Mutating a nanobody against S-adenosylmethionine decarboxylase

The surface that this nanobody covered on S-adenosylmethionine decarboxylase was formed by two helical stretches and their adjoining loops. It combined exposed valine and aromatic side chains with polar residues, several of them acidic.

Target sequence: MMNNWRELAADIIRQRLIVEGTLHSPFTAEQMTKYCSEITKVLNMTSVTAPVCNYDGDYGWCAYMHWKESGMHIYAWDERTPSFFSVDIYTCKYFEPSDAVEYTKNFFGEQLINIVWKE

Starting nanobody sequence: DVQLVESGGGLVQPGGSLRLSCAASGFTSSLLGMGWFRQAPGKEREFIGSIFINAGITFYAVSEKGRFTISRDNSKNTLYLQMNSLRPEDTAVYYCAARSPSRPSEYAYWGQGTLVTVSS

A model of the two together, with the target as the first chain:
Amino acid sequence: MMNNWRELAADIIRQRLIVEGTLHSPFTAEQMTKYCSEITKVLNMTSVTAPVCNYDGDYGWCAYMHWKESGMHIYAWDERTPSFFSVDIYTCKYFEPSDAVEYTKNFFGEQLINIVWKE
Amino acid sequence: DVQLVESGGGLVQPGGSLRLSCAASGFTSSLLGMGWFRQAPGKEREFIGSIFINAGITFYAVSEKGRFTISRDNSKNTLYLQMNSLRPEDTAVYYCAARSPSRPSEYAYWGQGTLVTVSS
């Protein structure tokens, strides 16, 4: 498949980062709220609303964080062994990707089995 | 000439306290984060705790929570580790480490370490 990418608005920042991992125990609703609040500060983003957290009975908890600078989606698959999560960050303001990754590692600590990321 | 220099190590009795310092110099931009690690003889290097400089958020290894406190003096670019209720198993070389935008790996800069010995 040919890649047709070209810059239509080169003066606008569109930065993306996916962070995924596996956990010894599920990513809980309480943890998702804390994660959203803390990572907002770590990345120096501005919240528009409180995090929206929902439980999908088929998959697990999910969250959406709306920033003035864009936002973040989190999905957790808490019925898997090991548990799996995916965090998708999209911003119009520069952030340091290593801050997001390092924060995620520290947030889970010993709960974390594996972590990967993609820009 | 980025440098991290640890100080404050020494001999202390069990139950005692020490405060370690890490002076950072030679960075052309703000540091993203700093952390403390330690390595006991014959063991692998162990994470103690970290600070995210922009957010001011600190994290600690579970085993160290409650006894150790990380703080930072922004005006002096100095990281501190306050260690209380020290035990013989805390004997190790303690390292300061840092992240910066020019080296975005986890901890690209390391000090030479300061020795802490806890014995009666």
């Amino acid at each position: 498949m040919m890649n047709n990418w070209r810059e239509l608005a080169a003066d606008i920042i569109r930065q993306r980062l996916i962070v995924e991992g596996t956990l010894h125990s599920p990513f809980t609703a309480e943890q998702m709220t804390k994660y959203c609040s803390e990572i907002t500060k770590v990345l120096n983003m501005t919240s528009v609303t409180a995090p929206v957290c929902n439980y999908d009975g088929d998959y697990g908890w999910c969250a959406y964080m709306h920033w003035k600078e864009s936002g973040m989606h989190i999905y957790a698959w808490d019925e898997r062994t090991p548990s799996f999560f995916s965090v998708d960050i999209y911003t119009c303001k520069y952030f340091e990707p290593s801050d997001a990754v390092e924060y995620t590692k520290n947030f889970f600590g010993e709960q974390l089995i594996n972590i990967v990321w993609k820009e | 000439d980025v440098q991290l220099v640890e100080s404050g190590g020494g001999l202390v009795q069990p139950g005692g306290s020490l405060r370690l310092s890490c002076a950072a110099s030679g960075f052309t931009s703000s540091l993203l984060g700093m952390g403390w690690f330690r390595q006991a003889p014959g063991k692998e290097r162990e994470f103690i705790g970290s600070i995210f400089i922009n957010a001011g958020i600190t994290f600690y290894a579970v085993s160290e929570k409650g006894r150790f406190t990380i703080s930072r003096d922004n005006s002096k670019n100095t990281l501190y580790l306050q260690m209380n209720s020290l035990r013989p198993e805390d004997t190790a070389v303690y390292y300061c480490a840092a992240r910066s935008p020019s080296r975005p790996s986890e901890y690209a800069y390391w000090g030479q370490g300061t020795l802490v010995t806890v014995s009666s």

Every structure and binding effect described here was predicted by computation, and none was measured. Residues are numbered sequentially along each chain, without an antibody numbering scheme.

In the starting model, the binder's second complementarity-determining region (CDR2) supplied most of the interface. Its Phe52 lay against target Val42, Asp99, Glu102 and Tyr103, with binder Ala55, Ile57 and Phe59 covering the helical surface nearby. Binder Ser50 and Asn54 formed hydrogen bonds to target Asn106 and the Lys41 backbone, respectively. Leu32 of CDR1 touched target Glu96, and Arg99 of CDR3 formed a salt bridge with target Asp99. Each candidate was made from, and compared with, the parent sequence, meaning the best design up to that point.

1. The mutations p.Ile57Val and p.Glu106Tyr were together predicted to weaken binding. Binder Ile57 had rested against target Glu38, whereas Glu106 in CDR3 had no stable partner. Valine is one carbon smaller and may have offered less packing, but the candidate could not be placed reliably on the target, and neither mutation could be singled out. The pair was discarded.

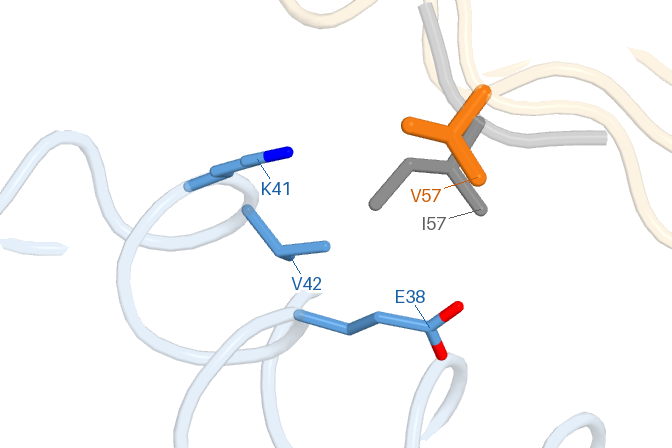
The p.Ile57Val mutation is overlaid on the parent's pose near target Glu38, Lys41 and Val42, with the old side chain in gray, the new one in orange and target residues in blue. Each close-up shows one of several predicted models, with close polar atoms joined by dashes; a bond that most other predictions lack is treated as absent in the text.

2. With p.Arg99Glu and p.Pro104Gln, both in CDR3, predicted affinity fell. Binder Arg99 had paired with target Asp99 and touched Glu102, while binder Pro104 had only grazed target Glu96 and Ser98. No dependable complex emerged. Placing a negative charge beside acidic residues was a plausible cause, although the loss of proline's rigidity may also have mattered. The parent sequence stayed as it was.

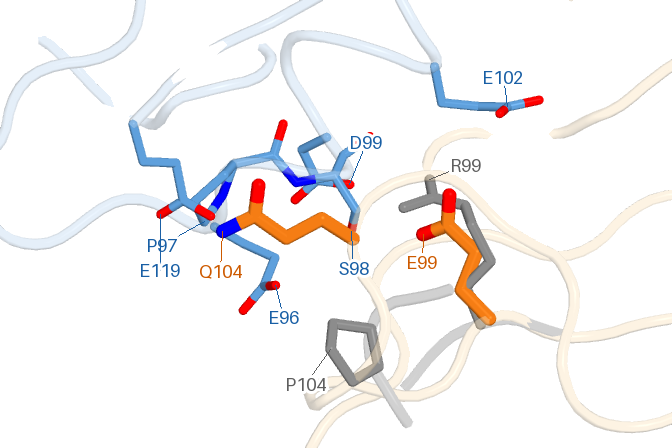
The p.Arg99Glu and p.Pro104Gln mutations are overlaid on the parent's pose beside target Glu96, Ser98, Asp99 and Glu102.

3. The CDR1 mutation p.Met34Gln was predicted to boost binding. Neither methionine nor the more polar glutamine made a steady contact with the target, but binder Pro101 newly settled against target Glu96. Position 34 usually points into a nanobody's core, so the effect may have been an indirect adjustment of the loops. Gln34 was carried forward in the parent sequence.

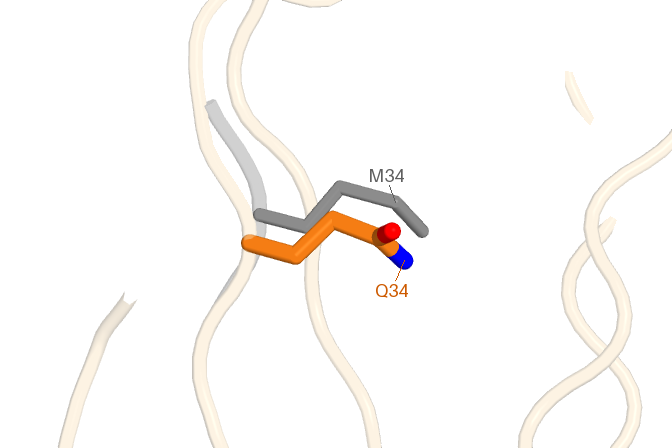
The site of p.Met34Gln is shown, with no target residue near enough to draw.

4. The CDR2 mutation p.Phe52Met was predicted to diminish binding greatly. In the parent, the ring had lain against target Val42, Glu102, Tyr103 and Asn106. With methionine, the binder had no well-defined position, and the candidate was dropped. Since methionine is also nonpolar, the result suggested that this site needed the broad, rigid shape of a ring as well as hydrophobicity.

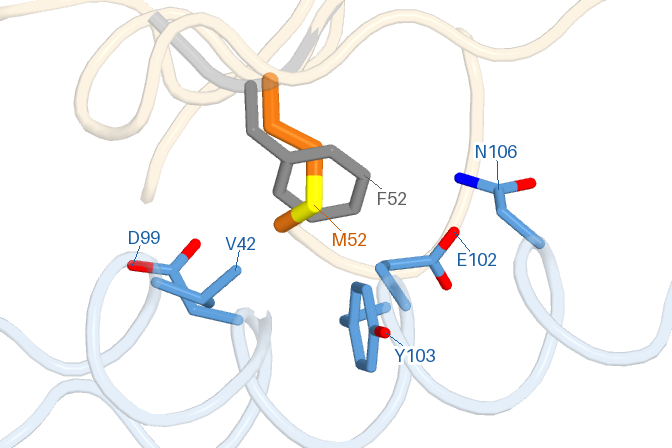
The p.Phe52Met mutation is shown among target Val42, Asp99, Glu102, Tyr103 and Asn106.

5. On its own, p.Ile57Val was predicted to be harmful. Isoleucine had touched target Glu38, whereas valine lay against Lys41 and Val42. Elsewhere, binder Phe52 lost its contact with target Asn106, and binder Pro101 parted from target Glu96. Removing a single methyl group thus appeared to disturb packing well beyond the mutated residue, and Ile57 was retained.

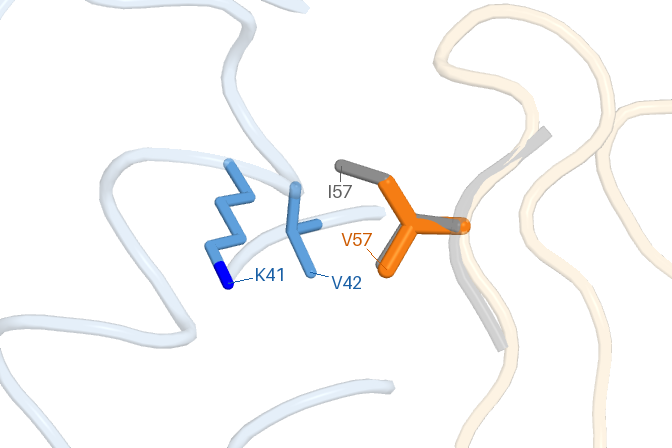
The p.Ile57Val mutation is shown beside target Lys41 and Val42, with the parent overlaid on the candidate's pose.

6. With p.Phe52Arg, predicted affinity fell sharply. The candidate gave no trustworthy arrangement with the target and was rejected. Arginine might seem suited to the nearby target Asp99 and Glu102, but phenylalanine had also covered target Val42 and Tyr103. A flexible, charged side chain, which is costly to remove from water, probably made a poor replacement on that nonpolar surface.

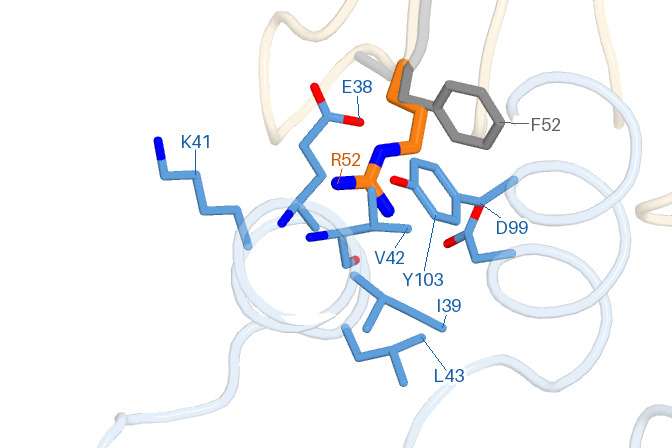
The p.Phe52Arg mutation is overlaid on the parent's pose near target Glu38, Val42, Asp99 and Tyr103.

7. Combining p.Leu32Asp with p.Pro104Ile was predicted to weaken binding severely. Binder Leu32 had lain against target Glu96 and Asp99, and binder Pro104 against target Ser98. The new contacts could not be assigned with confidence. Aspartate may have been repelled by the target's carboxylates, and isoleucine may have altered the shape of CDR3, but these effects could not be separated. Neither mutation was kept.

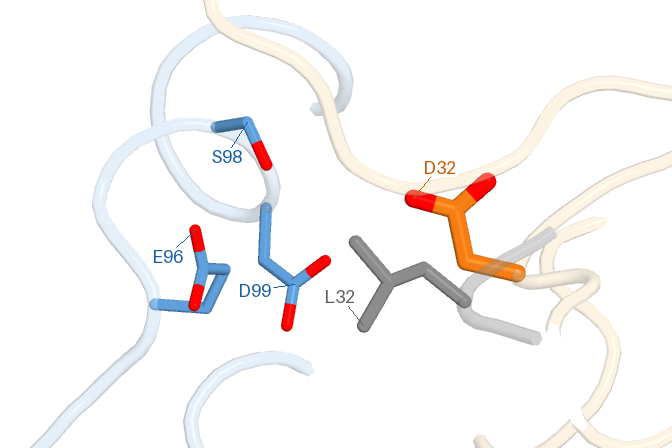
The p.Leu32Asp mutation is shown with target Glu96, Ser98 and Asp99.

8. The single mutation p.Arg99Ser was predicted to be very harmful. Serine is short and uncharged, so it could not reproduce the arginine's salt bridge to target Asp99, and it was unlikely to reach Glu102. The binder no longer adopted a convincing orientation. Because nothing else had changed, this candidate pointed to Arg99 itself as an anchor, and the arginine stayed.

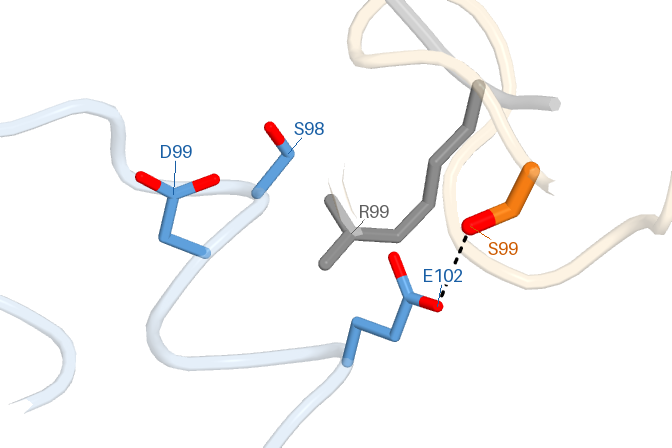
The p.Arg99Ser mutation is shown with target Ser98, Asp99 and Glu102.

9. A candidate carrying p.Phe59Asn and p.Pro104Tyr showed a large fall in predicted affinity. Binder Phe59, in CDR2, had covered target Tyr103, Asn106 and Phe107, while binder Pro104 had met target Ser98. A small amide would replace little of that aromatic packing, and a bulky tyrosine might not fit where proline had. With no reliable model of the complex, either explanation remained possible. Both mutations were set aside.

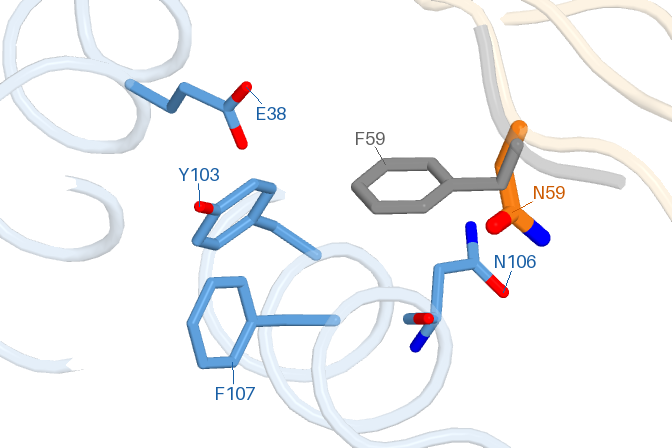
The p.Phe59Asn mutation is shown near target Glu38, Tyr103, Asn106 and Phe107.

10. Shortening a CDR1 side chain by p.Leu32Ala was predicted to diminish binding greatly. Leucine had reached target Glu96 and Asp99, and the alanine candidate could not be positioned with any certainty. No charge had been introduced this time, so lost bulk was the likelier cause. Even acidic residues have methylene groups against which a leucine can pack. The parent sequence kept Leu32.

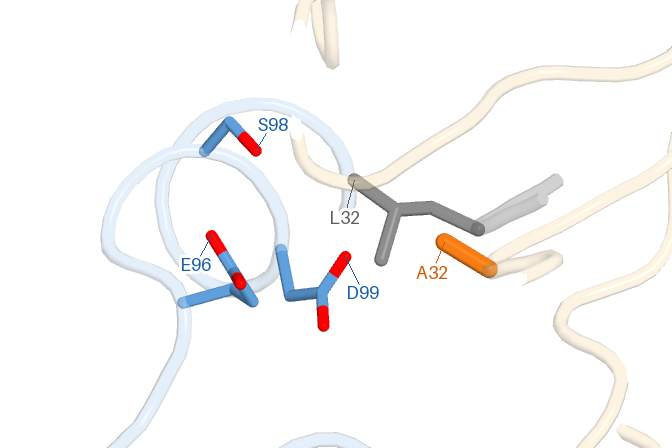
The p.Leu32Ala mutation is shown beside target Glu96, Ser98 and Asp99.

11. The mutation p.Phe52Thr was predicted to weaken binding severely. Threonine is small and branched close to the backbone, and it probably could not span the surface from target Val42 to Tyr103. The candidate yielded no credible complex and was discarded. Flexible nonpolar, charged and small polar replacements had now all fallen far short of the aromatic ring.

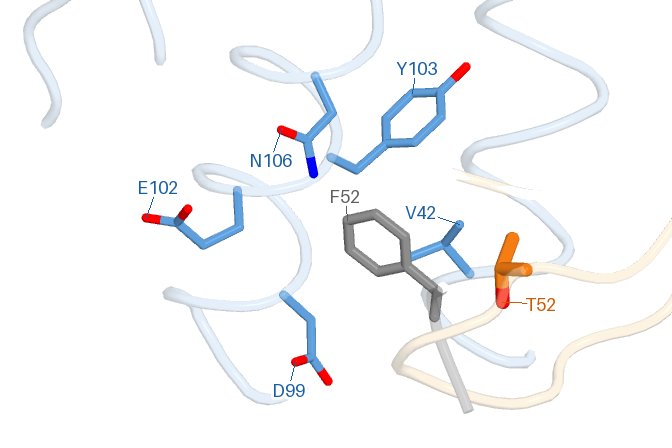
The p.Phe52Thr mutation is shown among target Val42, Asp99, Glu102, Tyr103 and Asn106.

12. With p.Thr58Ala in CDR2, predicted affinity rose. Threonine had made no steady contact and alanine only brushed target Asn106, but the binder shifted on the target. Binder Phe52 gained contact with target Asp99, and binder Asn54 formed hydrogen bonds to target Asn44 and the Lys41 backbone. In exchange, binder Leu32 left target Glu96, binder Phe52 left target Glu102, and binder Ser50 lost its hydrogen bond to target Asn106. The smaller side chain seemed to permit a better overall seating, and Ala58 entered the parent sequence.

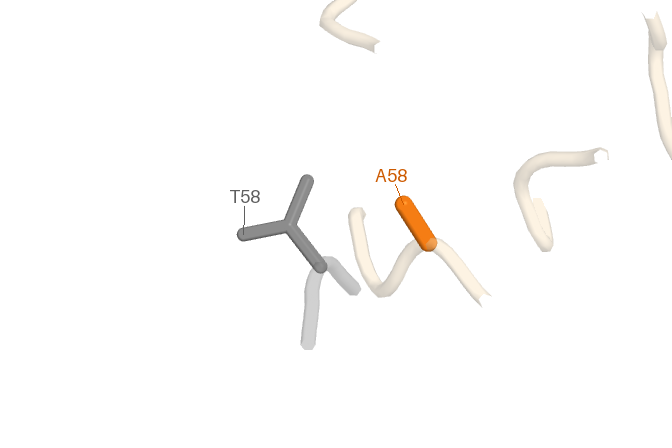
The site of p.Thr58Ala is shown, with no target residue near enough to draw.

13. The pair p.Ile57Val and p.Tyr107Phe was predicted to diminish binding. In the shifted parent, binder Ile57 touched target Glu38 and Tyr103, whereas valine kept only Tyr103. Position 107 in CDR3 had no lasting contact with either ring in place. The lost reach toward Glu38 agreed with candidate 5, although an effect of removing the tyrosine hydroxyl could not be excluded. The pair was not adopted.

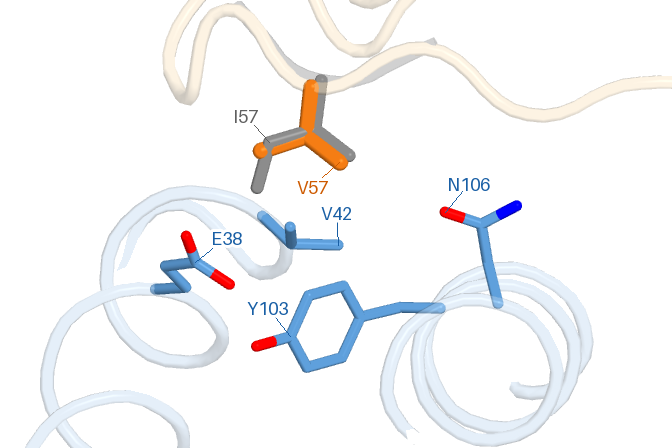
The p.Ile57Val mutation is shown with target Glu38, Val42, Tyr103 and Asn106.

14. Together, p.Phe59Tyr and p.Pro101Ile were predicted to be helpful. Binder Tyr59 lay against target Glu102 and Asn106, just as phenylalanine had, and neither residue at CDR3 position 101 touched the target consistently. Tyrosine preserved the ring and added a hydroxyl compatible with those polar neighbours, but the contacts did not explain the gain. Both mutations were carried forward.

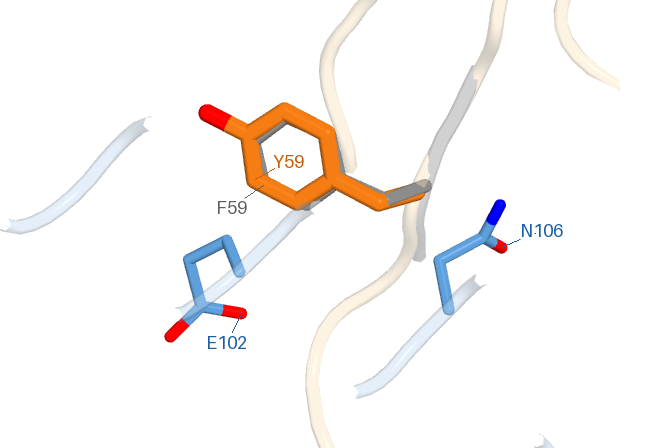
The p.Phe59Tyr mutation is shown beside target Glu102 and Asn106.

15. Introducing p.Gly33Ala and p.Asn54Arg was predicted to strengthen binding. CDR1 position 33 had no steady contact before or after. Binder Arg54 kept the hydrogen bond to target Asn44, lay along Lys41 instead of bonding to its backbone, and formed a hydrogen bond to the backbone of Met45. In CDR3, Ile101 now met target Asn44, Pro104 met target Phe95, and Ser105 formed a hydrogen bond with target Glu96. Binder Phe52 and Tyr59 lost contact with target Tyr103 and Asn106, respectively. Arginine's reach may have suited the target loop, and alanine may have stiffened CDR1, but neither was tested alone. Both joined the parent sequence.

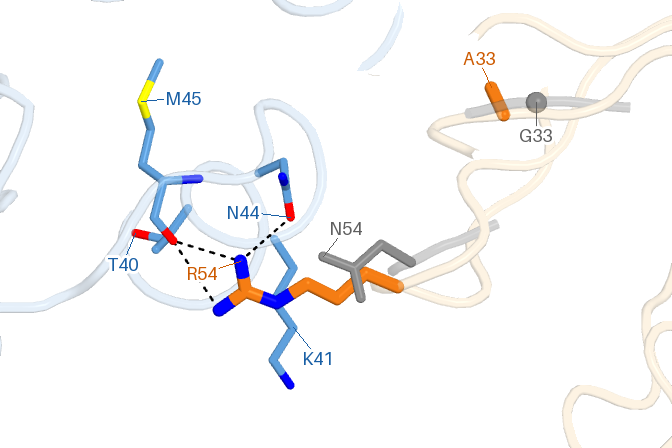
The p.Gly33Ala and p.Asn54Arg mutations are shown with target Thr40, Lys41, Asn44 and Met45.

16. With p.Leu32Val and p.Arg99Leu, predicted affinity fell steeply. By now binder Leu32 only skimmed target Val42, Asn44 and Asp99, while binder Arg99 still held its salt bridge to target Asp99. The candidate's placement was too uncertain to interpret. Loss of the charge pair would fit candidate 8, but shortening Leu32 had also been costly in candidate 10, so both may have contributed. The parent sequence was unchanged.

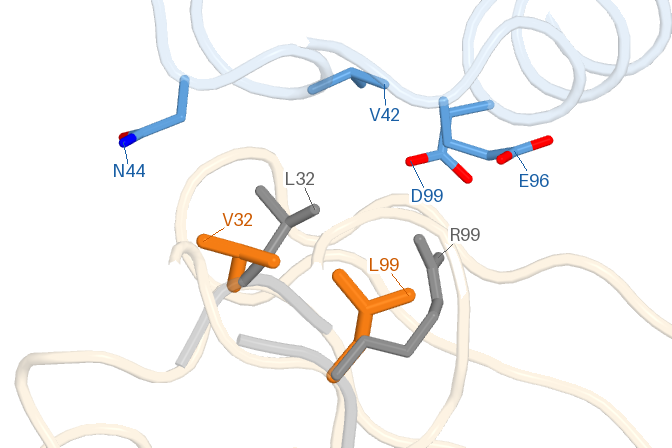
The p.Leu32Val and p.Arg99Leu mutations are overlaid on the parent's pose near target Val42, Asn44, Glu96 and Asp99.

17. The combination of p.Arg54Lys and p.Ser105Phe was predicted to be very harmful. Binder Arg54 had bonded to target Asn44 and the Met45 backbone, and binder Ser105 to target Glu96. Lysine keeps the charge but lacks arginine's planar array of hydrogen-bond donors, while phenylalanine replaces a small hydroxyl with a bulky ring. Either change could have disrupted these bonds, and no dependable structure was available to distinguish them. Neither was kept.

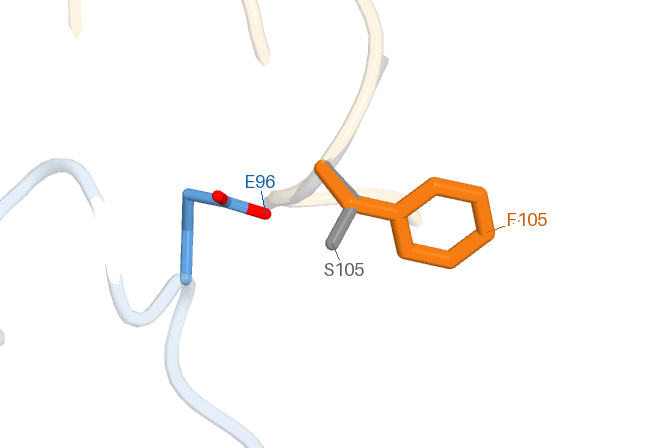
The p.Ser105Phe mutation is overlaid on the parent's pose beside target Glu96.

The best design overall was candidate 15, which carried p.Gly33Ala, p.Met34Gln, p.Asn54Arg, p.Thr58Ala, p.Phe59Tyr and p.Pro101Ile. Its interface was modelled with confidence, and it was predicted to bind far better than the starting nanobody.

Final sequence: DVQLVESGGGLVQPGGSLRLSCAASGFTSSLLAQGWFRQAPGKEREFIGSIFIRAGIAYYAVSEKGRFTISRDNSKNTLYLQMNSLRPEDTAVYYCAARSISRPSEYAYWGQGTLVTVSS

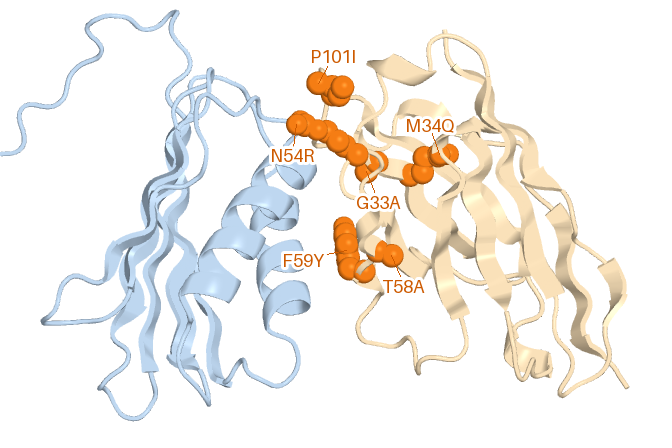
The whole final complex is shown with the target in pale blue, the binder in pale orange and the side chains that differ from the start as orange spheres.

For this target, the predictions favored an aromatic ring at binder position 52, lying over target Val42, and an arginine at binder position 99, paired with target Asp99. Around these they favored isoleucine at 57, reaching target Glu38 and Tyr103, and leucine at 32, although the leucine's contacts faded as the design changed. The rest of the best design's CDR2 interface placed Arg54 along target Lys41, Asn44 and Met45, Ala55 against target Lys41 and Val42, and the ring of Tyr59 against target Glu102. A small alanine was preferred at 58, where the backbone finally formed a hydrogen bond with target Asn106. CDR3 added the nonpolar Ile101 and Pro104 and the hydroxyl of Ser105 against the target's loops, while binder Gln34 was predicted to help without a direct contact.

The predictions argued most directly against replacing binder Phe52, removing the long, charged side chain of Arg99, or shortening Leu32 or Ile57. They also disfavored candidates that set an acidic side chain against the target's acidic patch, removed the ring at 59, replaced Pro104, or altered Arg54 and Ser105 together. Those warnings, like the preferences for Ala33, Arg54, Tyr59 and Ile101, rested on paired mutations and were correspondingly less certain.